# Recognition of a YfbM family protein by a helical minibinder

Target, a YfbM family protein from Actinomycetes (possibly a single domain of it): MGIHCEYVRLSLAKLQRSLSDPSWAQDHIDELGDAWAEEDSLPPEKAPYFSIEKSWHKLHHLIAAHGGMPVDVIHGGAELPLEDDMDYGPARYLTPEDVARASGCLATTPFDELARHYDLAAMRSAEIYLLPESETGVPSDLDTLRHRYEELARFFSTVATAGDGVVLVLA

Starting minibinder, 84 residues: MSKPERGVLIWRKAKEGDKEALQELKYFARFIVSAVGGGEEEFRAIRDKLARAASSEELKAVLDELLEFLLRMFREEEEQRRRR

Here is the predicted structure of the unmutated complex.
Amino acid sequence: MGIHCEYVRLSLAKLQRSLSDPSWAQDHIDELGDAWAEEDSLPPEKAPYFSIEKSWHKLHHLIAAHGGMPVDVIHGGAELPLEDDMDYGPARYLTPEDVARASGCLATTPFDELARHYDLAAMRSAEIYLLPESETGVPSDLDTLRHRYEELARFFSTVATAGDGVVLVLA
Amino acid sequence: MSKPERGVLIWRKAKEGDKEALQELKYFARFIVSAVGGGEEEFRAIRDKLARAASSEELKAVLDELLEFLLRMFREEEEQRRRR
Repeated sequence: MGIHCEYVRLSLAKLQRSLSDPSWAQDHIDELGDAWAEEDSLPPEKAPYFSIEKSWHKLHHLIAAHGGMPVDVIHGGAELPLEDDMDYGPARYLTPEDVARASGCLATTPFDELARHYDLAAMRSAEIYLLPESETGVPSDLDTLRHRYEELARFFSTVATAGDGVVLVLA
Repeated sequence: MSKPERGVLIWRKAKEGDKEALQELKYFARFIVSAVGGGEEEFRAIRDKLARAASSEELKAVLDELLEFLLRMFREEEEQRRRR
């Protein structure tokens, strides 16, 4: 199955409540995940839930190598303590202001600019998750990363427009 | 799949030589080492053994060593949390 980076979209009021009431936050996030898994009538950009699946570590590397991103769109900001322990670190969040700043940067950074930083040998030395075994796999890997990056940019744009924040989890 | 069931599956796939499962386990182990703040030398040695494993039996033996290492790391992490 692999390690996925997942995002839960929350209004400012719900984010604030999540910070003061971790058990409510856990229940609410679980409810959103369950509802999303059972319903596929909403377009992805309006869904309360989003995943870049297993692409998170490679995208984080490319974004970091490029520079200029004002917040960590892969790992998130401050911790959001939830009831359940997470295998790969605590849940974290980005405020509506963080999301708006990130969205602006994503909107002005085409994937082709990030792709220039893909260097299989260097990424192996940095122990990036889920690299192809050889250079022959790199074009397919880049195609997948482009798709996930463009979805991420659309997701952040949608959330920013609504004035919402997000909770981020590696699971 | 529940957390325990996912763990059993990942270890089984890794012992069968599944490359994705092996990468997931290596990332998980590095995460635990970082969280505990110790065990880096031992983890590095295990990682190097994984890279050099040439047979199914060698791979399984190193993965058993990795599991034992992680169990010790979990006990250390739990002790650190209790002392707080």

The site consisted mostly of target loops. One presented the acidic Asp85 and Asp87 beside Tyr88 and Gly89, and another ran from Glu127 through Leu130. The target's N-terminus, together with Lys54, Trp56 and His57, completed the surface.

The binder laid its second helix across this site, with Tyr27, Phe28 and Phe31 gathered around target Tyr88, while its first and third helices added basic side chains. Each variant was made from the best design so far, called the template, and compared with it. All binding outcomes were computed from the interfaces of predicted structures; nothing was measured.

## The charged flanks

Carrying R30Y, the binder was predicted to bind worse than the template. Arg30, on the binder's second helix, had lain against target Glu127, forming a salt bridge with its carboxylate and a hydrogen bond to its backbone. Tyrosine can donate a hydrogen bond but has no positive charge, so loss of the ion pair was a plausible cause. The variant could not be placed reliably on the target, and it was dropped.

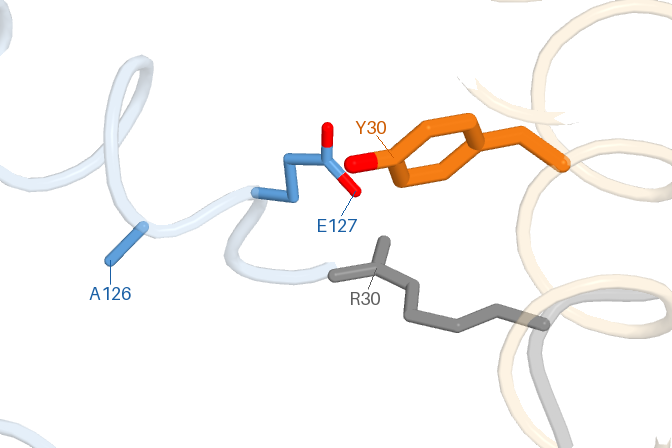
R30Y laid onto the template's pose near target Ala126 and Glu127, with the old side chain gray, the new one orange and target residues blue. Here and below, any dashes link polar atoms that lie close in one sampled model; a bond that most other predictions lack is treated as absent in the text.

Modelling indicated that K3S left the strength of the interface about the same. Lys3, on the binder's first helix, had formed a salt bridge with target Asp87 and a hydrogen bond to the backbone of target Asp85. The shorter serine made no lasting contact, and binder Phe31 also lost its contact with Asp87. Ion pairs exposed to water often contribute little, which may explain the tolerance. The template kept Lys3.

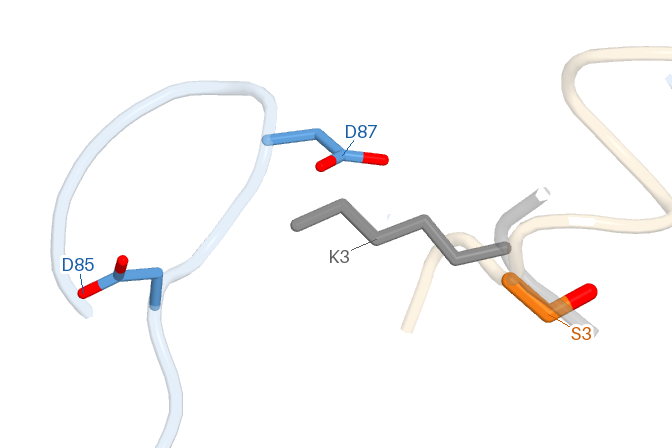
K3S beside target Asp85 and Asp87.

Judged against the template, Q23L+R30Y conferred diminished predicted binding. Gln23, on the binder's second helix, had hydrogen-bonded to the backbone of target Leu130 and Leu131, which a leucine side chain cannot do. No dependable pose emerged. Because R30Y had been unfavorable alone, the effect of Q23L remained unknown.

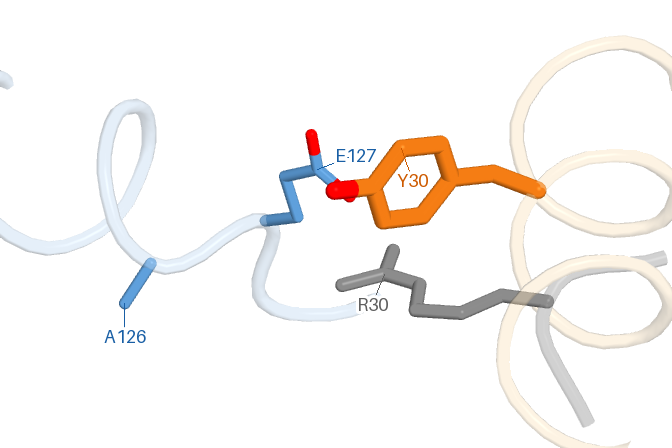
R30Y from Q23L+R30Y, laid onto the template's pose near target Ala126 and Glu127.

As for R30V, the binder ended up binding worse in the prediction, again without a well-defined pose. Valine is short, nonpolar and less suited to a helix than arginine. A large aromatic residue and a small aliphatic one had now both fallen short at binder position 30, suggesting that target Glu127 favored the reach and charge of arginine.

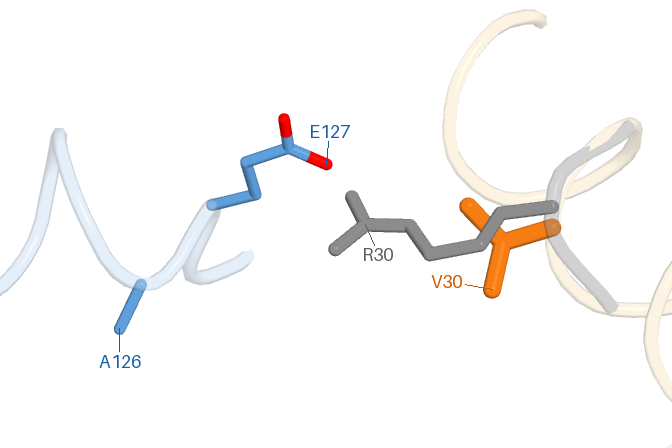
R30V laid onto the template's pose beside target Ala126 and Glu127.

Carrying K19N+E20F, the binder was expected to bind worse than the template. On its second helix, Lys19 had only grazed target Glu133, whereas Glu20 had paired with target Lys54 and rested against target Leu130. Phenylalanine could not preserve that salt bridge, making E20F the likelier cause, but the pose was uncertain and the substitutions were not separated. The starting design remained the template.

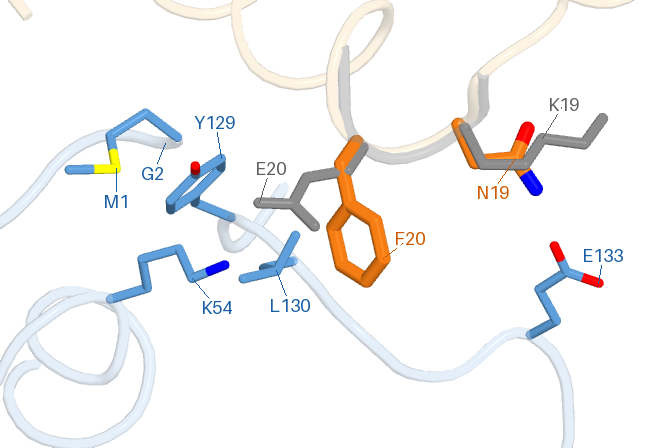
K19N+E20F laid onto the template's pose, with target residues including Lys54, Leu130 and Glu133.

## The aromatic cluster around target Tyr88

According to the model, F31Y strengthened the interface. Binder Phe31 had lain against target Asp87, Tyr88 and Gly89. Tyrosine kept the packing with the latter two and added a hydrogen bond to the Gly89 backbone. Glycine leaves its backbone unusually accessible, and a hydroxyl on an already positioned ring probably took advantage of this.

Other binder contacts shifted as well. Arg6 exchanged a hydrogen bond to target Gly2 for contact with target Tyr88, Lys19 gained a salt bridge to target Glu133, and Arg30 lost its packing against target Glu127. F31Y was carried forward.

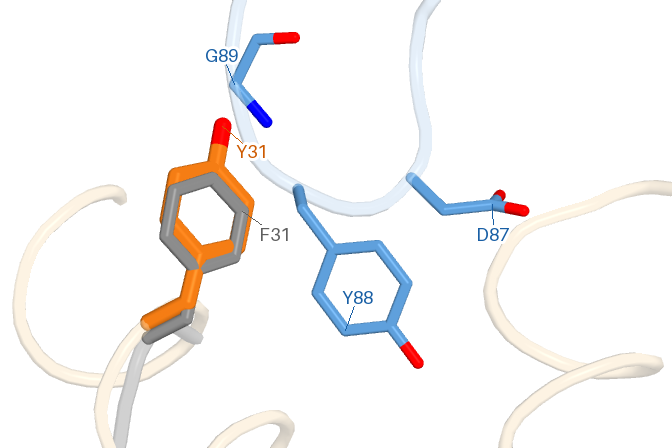
F31Y against target Asp87, Tyr88 and Gly89.

Relative to this template, V8I+F28W conferred improved computed binding. Binder Phe28 had touched only target Tyr88. Tryptophan covered both Asp87 and Tyr88 and hydrogen-bonded to the Asp87 backbone, an interaction open to an indole NH but not to a phenyl ring. Binder Lys3 also gained a salt bridge to target Asp85, and binder Lys19 settled against target Glu133.

Position 8, on the binder's first helix, made no persistent target contact as either valine or isoleucine. The contacts therefore pointed to Trp28, although a contribution from Ile8 could not be excluded. Both entered the template.

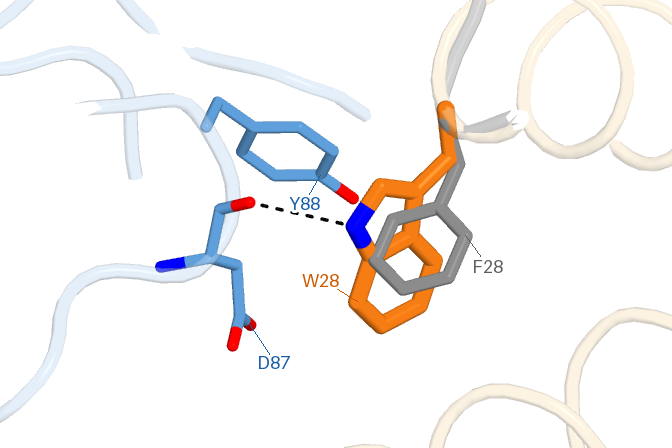
F28W beside target Asp87 and Tyr88.

With K3L+Y27E, the binder ended up with far worse predicted binding and no reliable pose. Binder Tyr27 had nestled among target Ile3, Trp56, His57 and Tyr88. Glutamate would remove the ring and put a charge in this largely nonpolar pocket, while leucine at binder position 3 would forfeit the salt bridge to target Asp85. The earlier tolerance of K3S cast more suspicion on Y27E, without isolating it. Neither was kept.

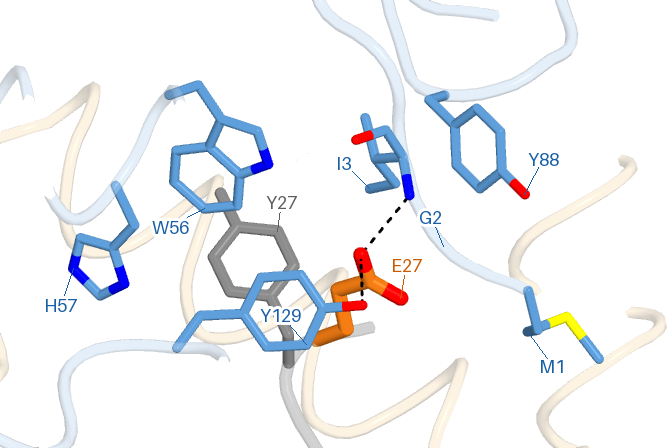
Y27E among target residues including Ile3, Trp56, His57 and Tyr88.

## The helices behind the contact surface

Carrying L9E, the binder was predicted to bind far worse than the template. Leu9, on its first helix, had made no stable target contact, and glutamate merely brushed target Met1. The hydrogen bond from binder Tyr31 to target Gly89 disappeared, hinting at an indirect disturbance, but the local contacts did not explain so large a loss. Leu9 stayed.

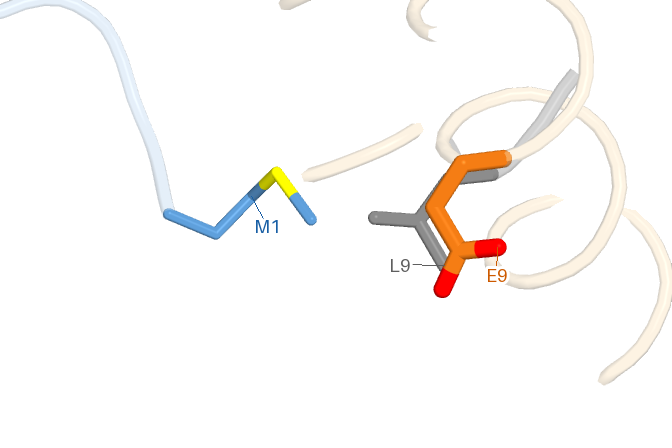
L9E near target Met1.

In the model, W11Y left the interface intact, with binding about the same. Neither aromatic residue at this position on the binder's first helix engaged the target consistently, so the smaller ring had no contact to lose. The template retained Trp11.

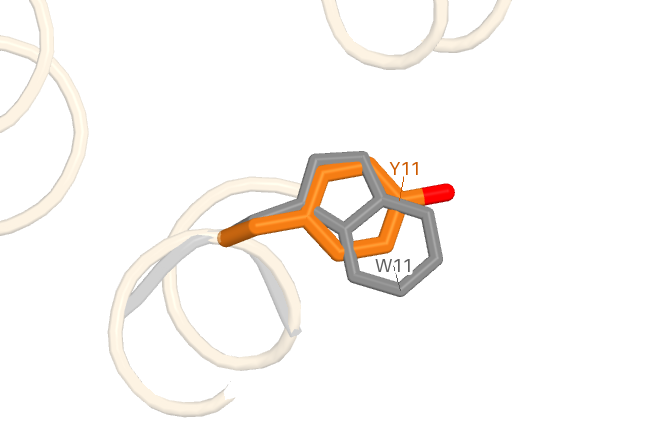
W11Y, with no target residue close enough to be drawn.

Compared with the template, G7A+E76A conferred improved predicted binding. Binder positions 7 and 76, on the first and fourth helices, made no sustained target contact before or after, so the contacts offered no explanation. Alanine favors helices, especially in place of flexible glycine, and may have steadied the fold. Neither substitution could be credited alone, and both were carried forward.

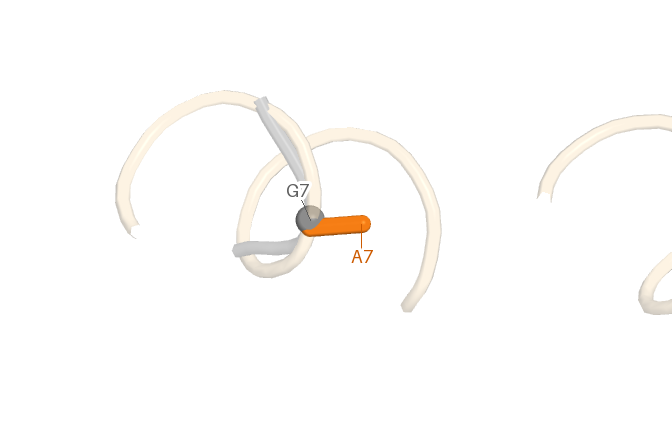
G7A, with no target residue within drawing range.

## The two target loops and their surroundings

As for R6K+W28F, the binder ended up binding worse in the calculation. In this template, binder Arg6 formed a salt bridge with target Asp87 and both touched and hydrogen-bonded to target Tyr88. Lysine kept the salt bridge and lay against both residues, but lost the hydrogen bond. Binder Phe28 likewise preserved the packing of Trp28 without its bond to the Asp87 backbone. These conservative substitutions thus each removed a directional interaction, and either or both could have caused the decline. The template was unchanged.

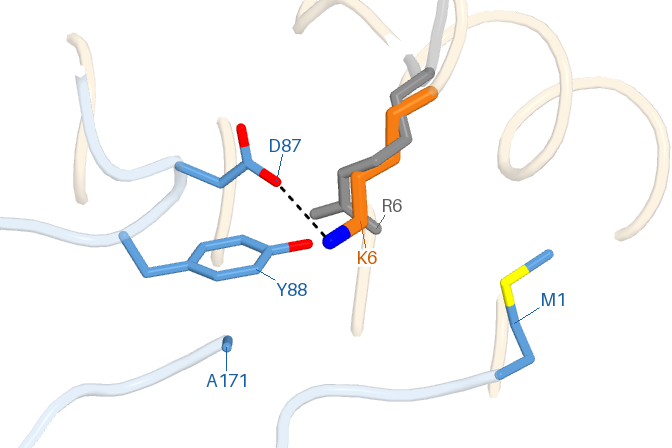
R6K with target Met1, Asp87, Tyr88 and Ala171.

Carrying E20F+R47H, the binder was computed to bind far worse than the template. Its Phe20 still rested on target Leu130 but could not pair with target Lys54. On its third helix, His47 scarcely reached target Glu127, where arginine had packed and formed a salt bridge.

Nearby, binder Arg30 lost its packing against Glu127, and binder Gln23 lost packing against target Leu130 while trading a backbone hydrogen bond at target Leu131 for one at Ile128. A new contact between binder Tyr27 and target Leu170 evidently did not compensate. The broken ion pairs were a likely cause, in unknown proportions, and the variant was discarded.

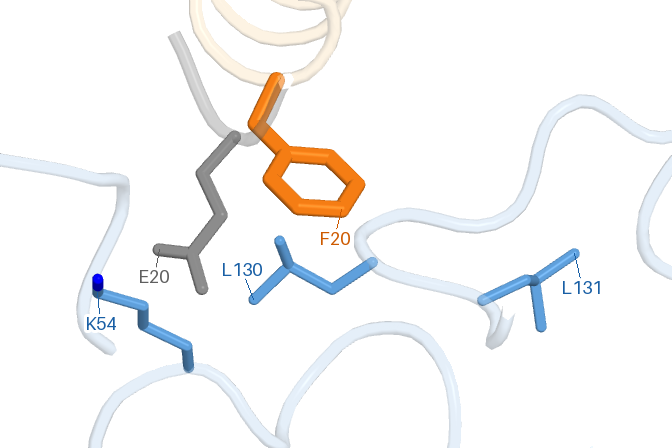
E20F beside target Lys54, Leu130 and Leu131.

The model indicated that K26L strengthened the interface. Although on the binder's second helix, position 26 held no steady contact with the target as either residue. Binder Gln23 actually lost its hydrogen bonds to the backbone of target Leu130 and Leu131, so the contacts did not account for the gain. Leucine may have improved packing within the binder, and it joined the template.

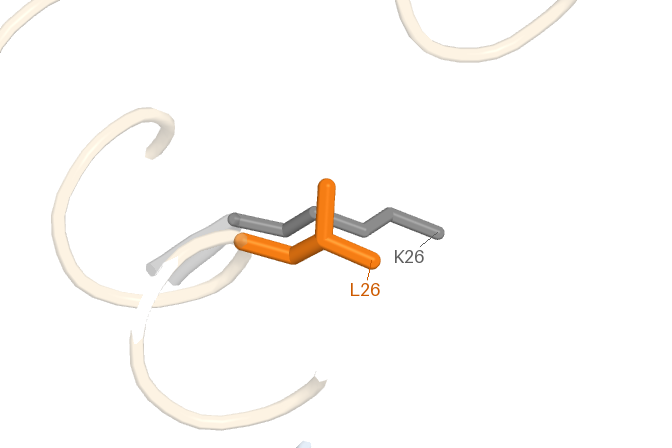
K26L, with no target residue near enough to be shown.

Judged against the template, Y27F+W28F conferred diminished modelled binding. Binder Phe27 retained the tyrosine's contacts with target Ile3, Trp56, His57, Tyr88 and Tyr129, whereas binder Phe28 again lacked the hydrogen bond to target Asp87. Binder Gln23 regained its backbone hydrogen bonds and binder Arg6 came to rest against Asp87, without offsetting the loss. Both variants containing W28F had now declined, consistent with a role for the indole hydrogen bond, although each carried a second substitution. Tyr27 and Trp28 were retained.

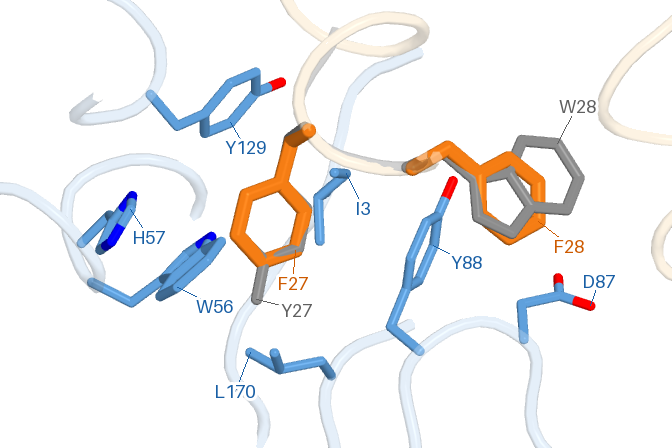
Y27F+W28F among target residues including Ile3, Trp56, His57, Asp87 and Tyr88.

When L9E was made in the current template, the binder was predicted to bind about as well as before. Neither leucine nor glutamate maintained a target contact, and the substitution was not adopted. It had been severely unfavorable before the binder acquired G7A, E76A and K26L. Those substitutions may have made the fold more tolerant, but the contacts did not reveal why the outcomes differed.

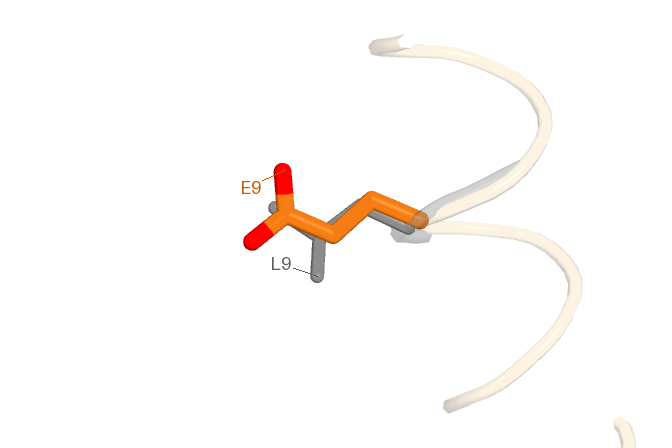
L9E, with no target residue close enough to be drawn.

## The assembled interface

The best design combined G7A+V8I+K26L+F28W+F31Y+E76A. It was predicted to bind far better than the starting design, with a confidently modelled interface.

Final sequence: MSKPERAILIWRKAKEGDKEALQELLYWARYIVSAVGGGEEEFRAIRDKLARAASSEELKAVLDELLEFLLRMFRAEEEQRRRR

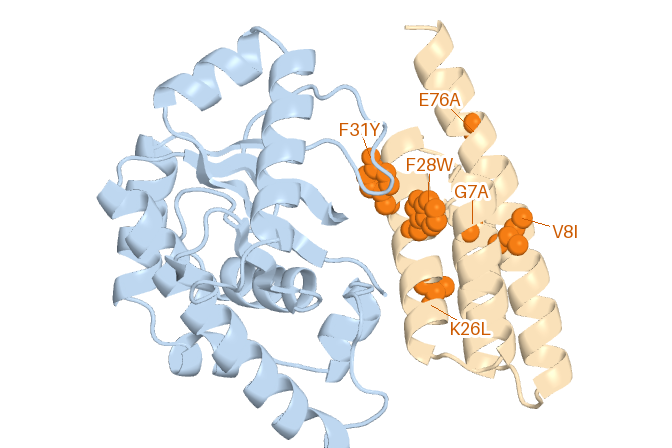
The whole final complex, with the target pale blue, the binder pale orange and side chains that differ from the start as orange spheres.

## What the site favored

The predictions favored an aromatic cluster on the binder's second helix, surrounding target Tyr88. Binder Tyr27 occupied the pocket by target Ile3, Trp56 and His57, while binder Trp28 and Tyr31 combined ring packing with hydrogen bonds to the target backbone at Asp87 and Gly89. Of these, only the benefit of Tyr31 was isolated by a single substitution.

Around the cluster, the predictions favored complementary charges: binder Arg30 and Arg47 for target Glu127, binder Glu20 for target Lys54, and binder Arg6 for target Asp87. The evidence was most direct for Arg30, whereas binder Lys3 could be exchanged for serine in the starting design. Away from the contacts, binder Leu26 and the Ala7 and Ala76 pair were preferred, possibly as support for the helices.

The changes to avoid, on these predictions, were those that removed the ion pairs with target Glu127 or Lys54, put a charge into the aromatic pocket, or kept packing while giving up hydrogen bonds to the target's Asp87–Gly89 loop.